The target was a pilin from an unclassified Stenotrophomonas.

Target sequence, possibly a single domain: MAAALAEVAPGKVGVEALLAEGADLENATAEALGLPATGSRCQSFDVAVDATADQARLVCNLKDDATYGVGGFSLSLVRSGAGVWNCESDVGDKSLLPEACRT

Starting nanobody, numbered sequentially like the target: QVQLVETGGGLVQAGGSLRLSCAASGNTRYIHTMGWYRQAPGKQRELVAAILEAGFPNYADSVQGRFTISRDNAKNAVYLQMNSLTPEDTAVYFCNALVISLIPGVGFYDYWGQGTQVTVSS

Modelled complex:
Amino acid sequence: MAAALAEVAPGKVGVEALLAEGADLENATAEALGLPATGSRCQSFDVAVDATADQARLVCNLKDDATYGVGGFSLSLVRSGAGVWNCESDVGDKSLLPEACRT
Amino acid sequence: QVQLVETGGGLVQAGGSLRLSCAASGNTRYIHTMGWYRQAPGKQRELVAAILEAGFPNYADSVQGRFTISRDNAKNAVYLQMNSLTPEDTAVYFCNALVISLIPGVGFYDYWGQGTQVTVSS
Repeated sequence: MAAALAEVAPGKVGVEALLAEGADLENATAEALGLPATGSRCQSFDVAVDATADQARLVCNLKDDATYGVGGFSLSLVRSGAGVWNCESDVGDKSLLPEACRT
Repeated sequence: QVQLVETGGGLVQAGGSLRLSCAASGNTRYIHTMGWYRQAPGKQRELVAAILEAGFPNYADSVQGRFTISRDNAKNAVYLQMNSLTPEDTAVYFCNALVISLIPGVGFYDYWGQGTQVTVSS
């Protein structure tokens, strides 16, 4: 799980640049933010940005893993309007998450 | 608001095939996942298949190898090709879309269609 967090984290720099420049939201894509099509732990990435509220979500779509048991889980980095980034995940067993993503 | 409209349900004989379609309209920006759930009488609604925006599918074990999900992002549409149908596949099939939420602590919003009946006769 720490690897998944490390794979999505570079997108934060792109989001900060996007918000600072007031750039077109059409450029708020995983590719435009420098995220790869697929990572080692992330099957793919998704991005959502609200430039009016200065909010964003960077989503790592986790690869299937016997430990998680069910496909379709994600790990996200979420930016508040104040510029604070937090980690969130829908993985049910919180002991599987990096410490920064536990509640 | 996202609105989902299913088509393609109906009555089919065992061993037959059906193709379900679902189109999304409204505020379709940041749709993350589209998919299909089903509910048979007296049972809980269950996942059948889901597909990410990037085209990565996920299937329930009971349909693996028989059903194929696909997605057309330009049309905001998802399709379910159902082959080798059995009476156990009889259910109401619901289209589902997950939309990314920017609200901390709320990961995704769920949207649902009205459902389409699939009946497989022996």

All structures and binding effects here were computed, and none was measured.

The first candidate changed Y to W at position 30 and H to Y at position 32, both in CDR1. For this pair, predicted binding was higher. Y30 had rested against target V47 and A48 and hydrogen bonded to the V49 backbone, whereas W30 lay across A48, V49 and D50. Y32 kept the histidine's contact with target D46 and hydrogen bond to N61, and also reached V59. The larger rings probably covered these strands better, though neither could be credited separately. Both were carried forward.

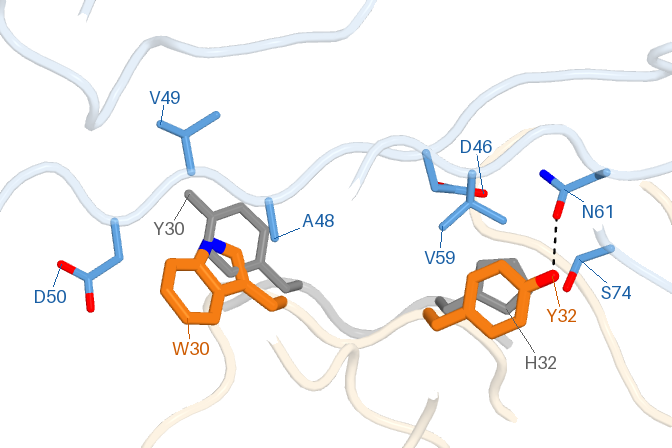
Y to W at 30 and H to Y at 32 near target D46, A48, V49, D50, V59 and N61, with old side chains gray, new ones orange and target residues blue. Only one of the repeated predictions is pictured each time, with dashes for its possible hydrogen bonds; the text goes by what most predictions agree on, which may be fewer bonds.

Incorporating F to L at position 56, in CDR2, was predicted to reduce affinity. The phenylalanine had spanned target Q43 and S44, but leucine reached only Q43. A flat ring seemed to suit this polar patch better, and F56 stayed.

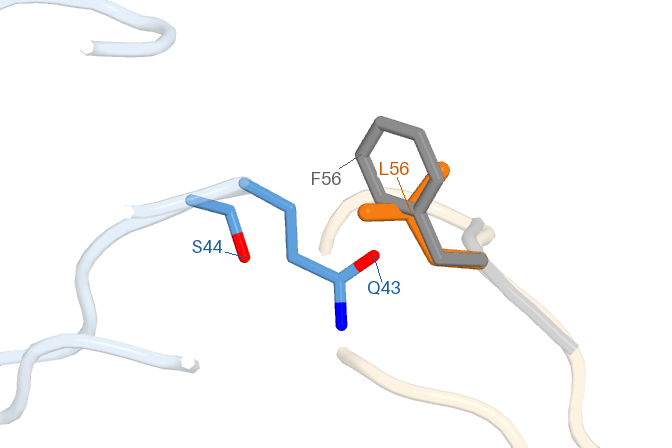
F to L at 56 beside target Q43 and S44.

The expectation for Y to D at position 32, with S to N at position 101 in CDR3, was much weaker binding. No reliable complex emerged, leaving no new contacts to inspect. Aspartate would have put a negative charge near target D46 and removed the ring against V59, although the asparagine might also have disturbed the binder's backbone hydrogen bond to target R57. Neither was kept.

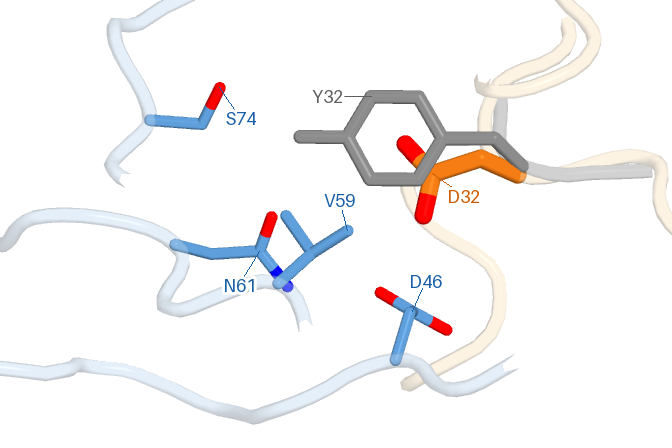
Y to D at 32, laid onto the earlier design's pose near target D46, V59 and N61.

A candidate with L to I at position 102 and P to I at position 104, both in CDR3, was modelled as binding far less tightly than the best design so far. Its placement was uncertain. L102 had nestled among target A48, D50, Q55, A56 and R57, and P104 against V78. Proline restricts the backbone, so its loss might have loosened the loop, but this pair could not separate the two effects. It was dropped.

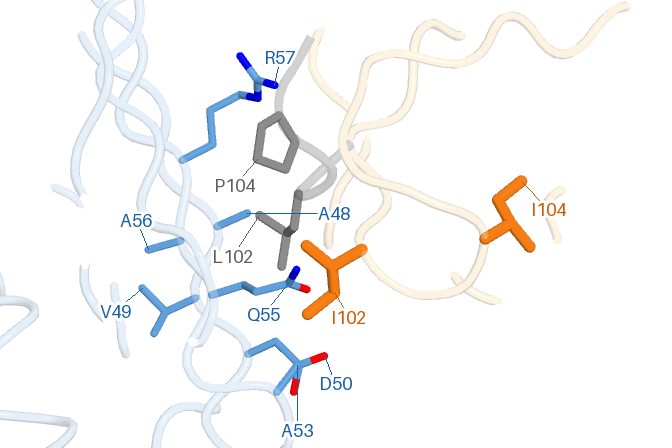
L to I at 102 and P to I at 104, laid onto the earlier design's pose near target A48, D50, Q55, A56 and R57.

For S to K at position 101 with P to K at position 104, predicted binding was far lower. Again the binder could not be placed with confidence. Two positive charges near target R57 might have been unwelcome, as might another loss of the proline beside target V78. Both were discarded.

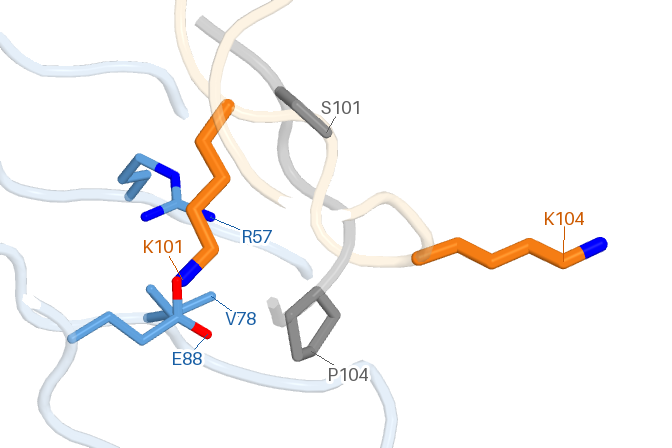
S to K at 101 and P to K at 104, laid onto the earlier design's pose near target R57, V78 and E88.

Introducing E to K at position 53 in CDR2 and V to I at position 99 in CDR3 was predicted to boost affinity. E53 had held a negative charge close to target D46, while K53 only grazed that residue. Relief of repulsion was therefore a likelier explanation than a new salt bridge. Neither residue at binder position 99 made lasting contact with the target, though an indirect effect remained possible. Both joined the best design so far.

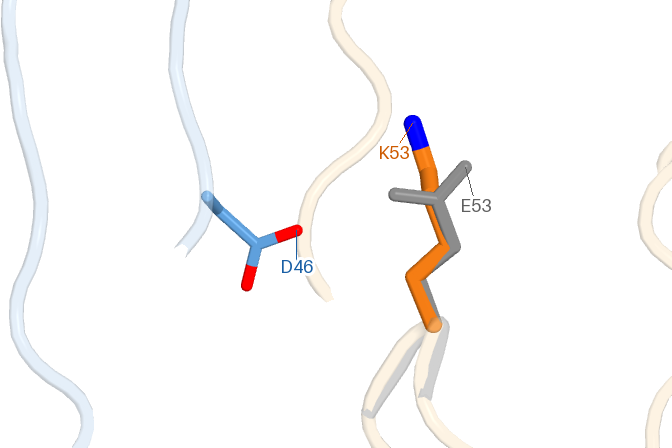
E to K at 53 beside target D46.

The prediction was that F to G at position 56, with I to V at position 100 in CDR3, greatly weakened binding. No dependable binding mode was found. Glycine removed the ring that had covered target Q43 and S44, and valine shortened a side chain that had leaned on target A48 and R57. Either loss could have mattered, and the pair was set aside.

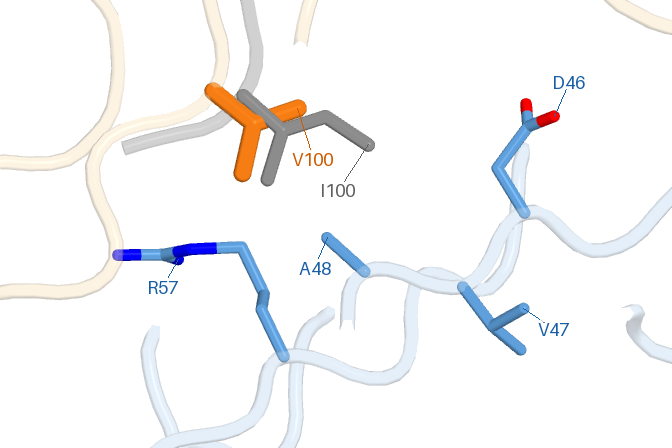
I to V at 100 near target D46, V47, A48 and R57.

Taken alone, G to L at position 107 in CDR3 was expected to give tighter binding than the best design so far. Glycine had merely brushed target R57, whereas leucine settled against target E88, S89 and D90. Binder V106 also gained a backbone hydrogen bond to target R57, while binder F108 left target V59. The added surface, perhaps with a less flexible loop, apparently outweighed that loss. L107 was carried forward.

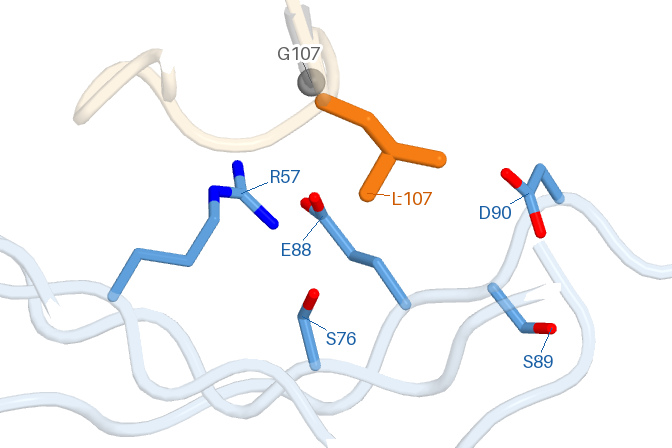
G to L at 107 near target R57, E88, S89 and D90.

For S to G at position 101 with L to G at position 107, computed binding was lower. G101 kept the hydrogen bond to target R57, as a backbone interaction needs no particular side chain. G107 gave up target E88, S89 and D90, and several other contacts shifted. Undoing the previous gain could have been enough to explain the result, so the effect of G101 remained unclear. Neither was retained.

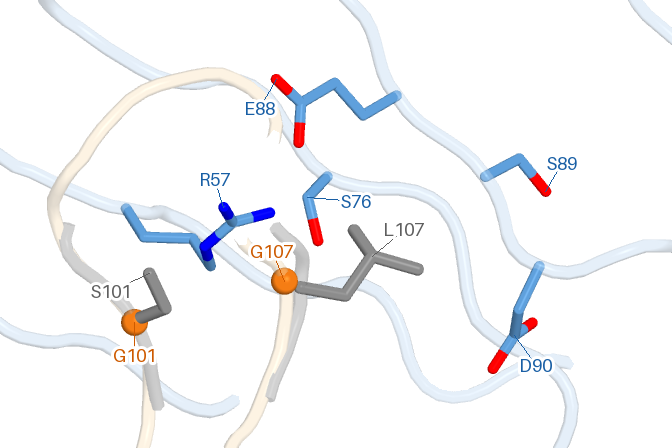
S to G at 101 and L to G at 107 near target R57, E88, S89 and D90.

Incorporating L to A at position 52, in CDR2, was predicted to reduce affinity sharply. Leucine had pressed against target N61, but alanine made no sustained contact, and binder I100 also lost target D46. The leucine seemed to fill a space that helped seat the rest of the interface, and it stayed.

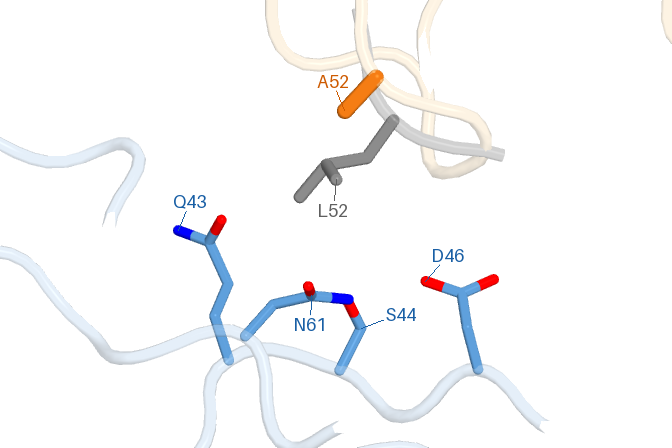
L to A at 52 near target Q43, S44, D46 and N61.

The calculations suggested that S to W at position 101, with L to M at position 102, weakened binding severely. They gave no trustworthy arrangement of the two proteins. Tryptophan might have crowded the binder backbone where it met target R57, or flexible methionine might have fitted the leucine's site poorly. Both were rejected.

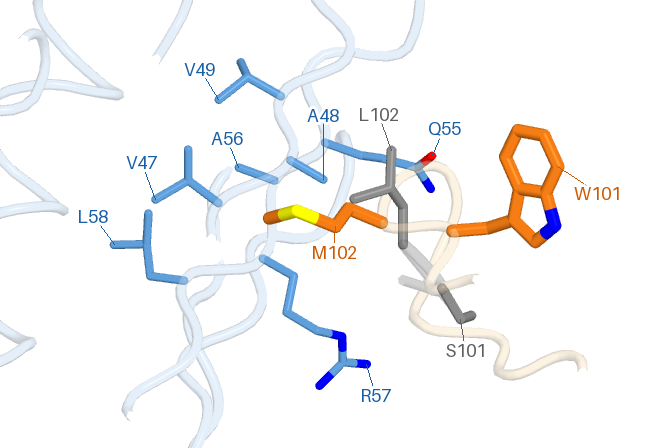
S to W at 101 and L to M at 102, laid onto the earlier design's pose near target A48, Q55, A56 and R57.

A candidate carrying K to R at position 53 and F to Y at position 56 was expected to bind about as tightly as the best design so far. Arginine, like lysine, only skimmed target D46, and tyrosine covered target Q43 and S44 as phenylalanine had. Preserving the charge and the ring apparently preserved their roles. The design stayed unchanged.

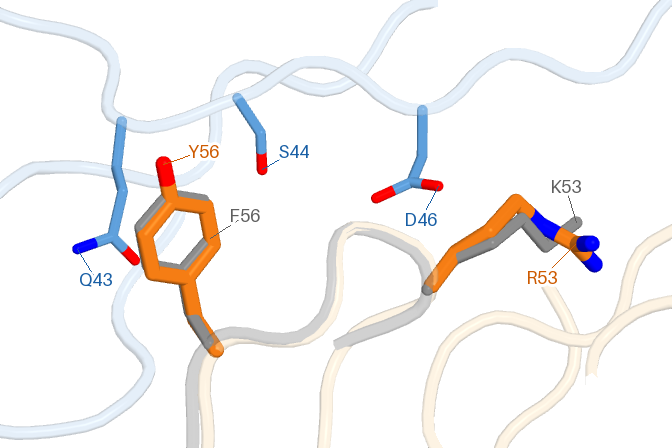
K to R at 53 and F to Y at 56 near target Q43, S44 and D46.

For Y to N at position 32 with L to T at position 102, predicted binding was lower. N32 hydrogen bonded to target D46 and N61 but lacked the ring's contact with V59. T102 hydrogen bonded to target Q55 but no longer reached R57. Elsewhere, binder R29 lost a hydrogen bond to the target V49 backbone, among other shifts. New polar bonds must pay for displacing water, and these seemingly did not make up for the smaller side chains. The pair was dropped.

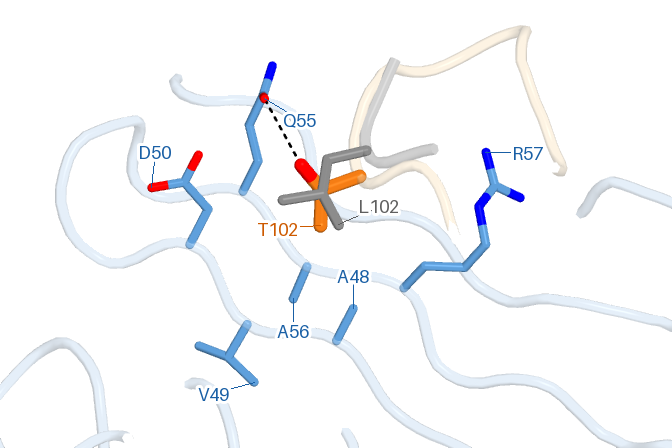
L to T at 102 near target A48, D50, Q55, A56 and R57.

Introducing L to I at both positions 52 and 102 was predicted to lower affinity greatly. I52 still met target N61 and added Q43, while I102 kept the leucine's neighbors except target R57. Binder R29 lost its bond to target V49, and binder F56 left target S44. These modest changes did not readily explain so large a decline. Neither substitution was kept.

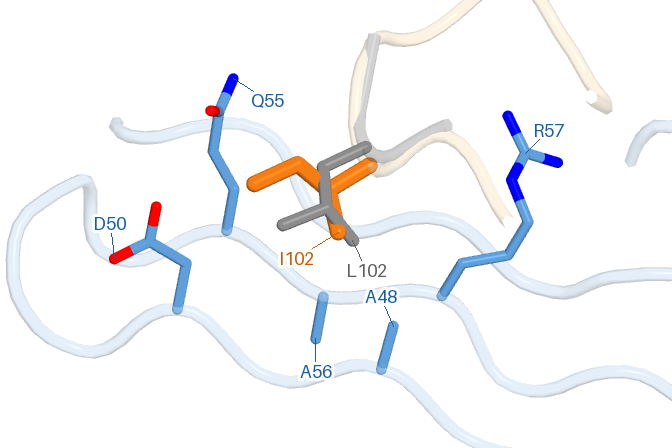
L to I at 102 beside target A48, D50, Q55, A56 and R57.

The expectation for L to I at position 52 by itself was much weaker binding. Isoleucine still touched target N61, yet binder R29, F56 and I100 lost contacts with target V49, S44 and D46, respectively. Branching next to the backbone might have altered how the binder sat. This substitution could thus account for the preceding result, and together with the alanine it suggested a need for leucine's particular shape. L52 remained.

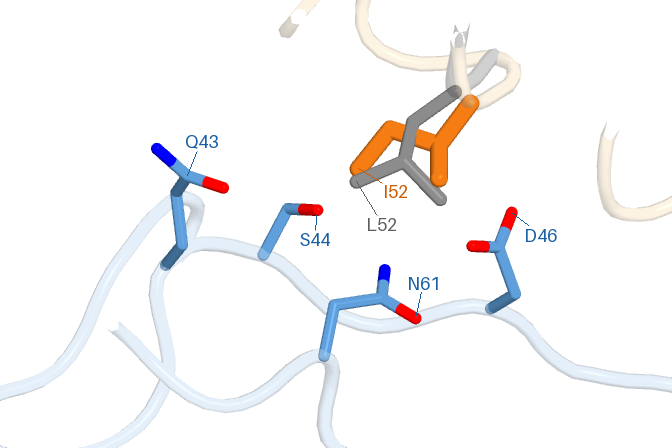
L to I at 52 near target Q43, S44, D46 and N61.

A candidate with Y to H at position 32 and L to G at position 107 was modelled as binding less tightly than the best design so far. Histidine kept the hydrogen bond to target N61 but missed V59, which binder F108 touched again. Glycine surrendered target E88, S89 and D90. Since position 107 was already seen to matter, the tyrosine's own value stayed unresolved. Both reversions were discarded.

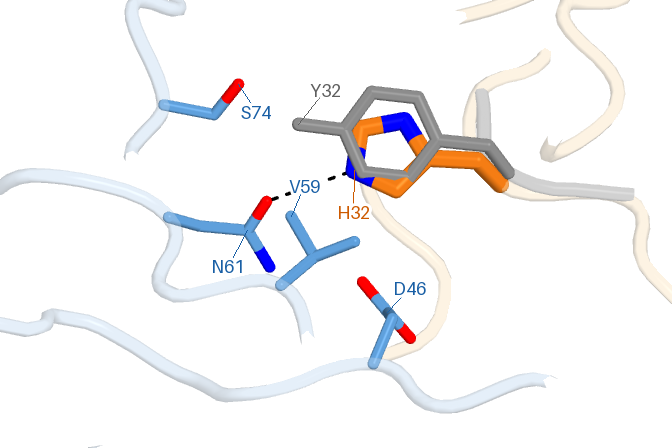
Y to H at 32 near target D46, V59 and N61.

For F to Y at position 56 with G to S at position 105 in CDR3, predicted binding was roughly steady. Tyrosine again covered target Q43 and S44, and serine kept the glycine's backbone hydrogen bond to target E88. Both sites appeared to have room for a hydroxyl group without profiting from it. Neither was adopted.

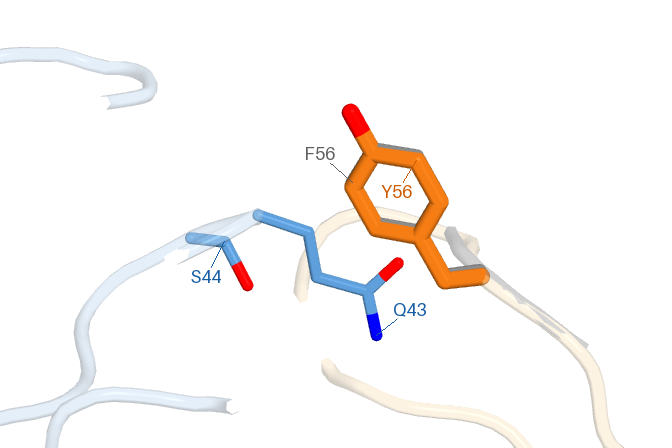
F to Y at 56 beside target Q43 and S44.

Incorporating R to K at position 29 in CDR1 and L to I at position 102 was predicted to leave affinity about the same. R29 had touched target E26 and hydrogen bonded to the V49 backbone, whereas K29 met target N27 instead. I102 again lost only target R57, and binder I100 gained target V47. This tolerance hinted that losing P104 had caused the earlier decline with isoleucines at 102 and 104, though the surrounding design had since changed. The pair was not carried forward.

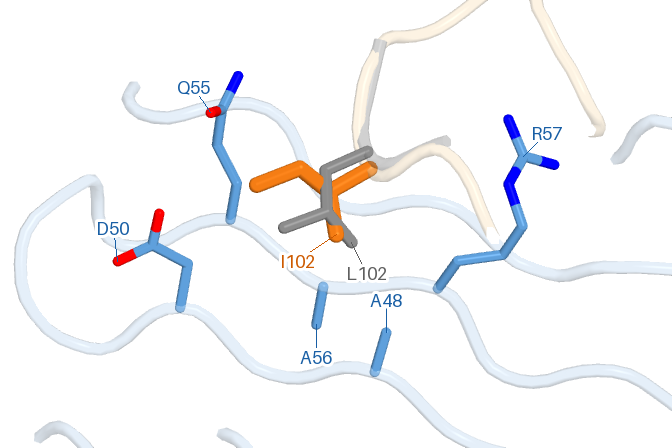
L to I at 102 among target A48, D50, Q55, A56 and R57.

The best design overall carried W30, Y32, K53, I99 and L107. It had a confidently modelled interface and was predicted to bind far better than the starting nanobody.

Final sequence: QVQLVETGGGLVQAGGSLRLSCAASGNTRWIYTMGWYRQAPGKQRELVAAILKAGFPNYADSVQGRFTISRDNAKNAVYLQMNSLTPEDTAVYFCNALIISLIPGVLFYDYWGQGTQVTVSS

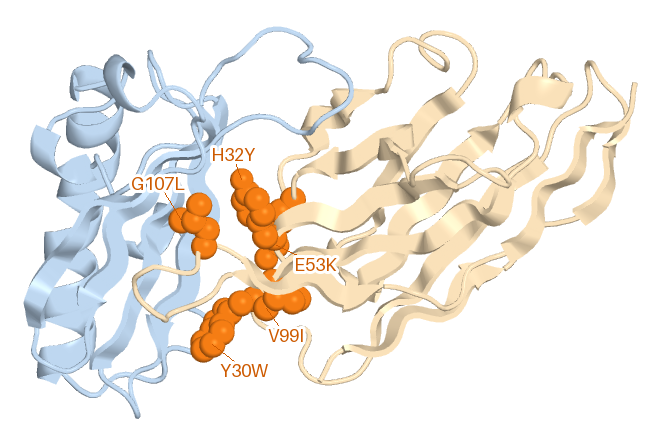
The whole final complex, with the target pale blue, the binder pale orange and side chains that differ from the start as orange spheres.

The predictions favored a binder that covered the target's strands with well-fitted side chains. In CDR1, large aromatics at 30 and 32, supported as a pair, covered target A48 to D50 and the patch of D46, V59 and N61. CDR2 needed leucine at 52 against target N61, and phenylalanine or tyrosine at 56 over target Q43 and S44. Lysine or arginine suited binder position 53, near target D46.

CDR3 held target R57 and E88 through backbone hydrogen bonds. The favored loop kept isoleucine at 100, serine at 101, leucine or isoleucine at 102, proline at 104 and glycine or serine at 105, with leucine at 107 against target E88 to D90. The clearest things to avoid were alanine or isoleucine at 52, leucine at 56 and glycine at 107. Acidic residues near target D46, larger residues at binder position 101 and replacement of P104 also looked unfavorable, although that evidence came only from paired substitutions.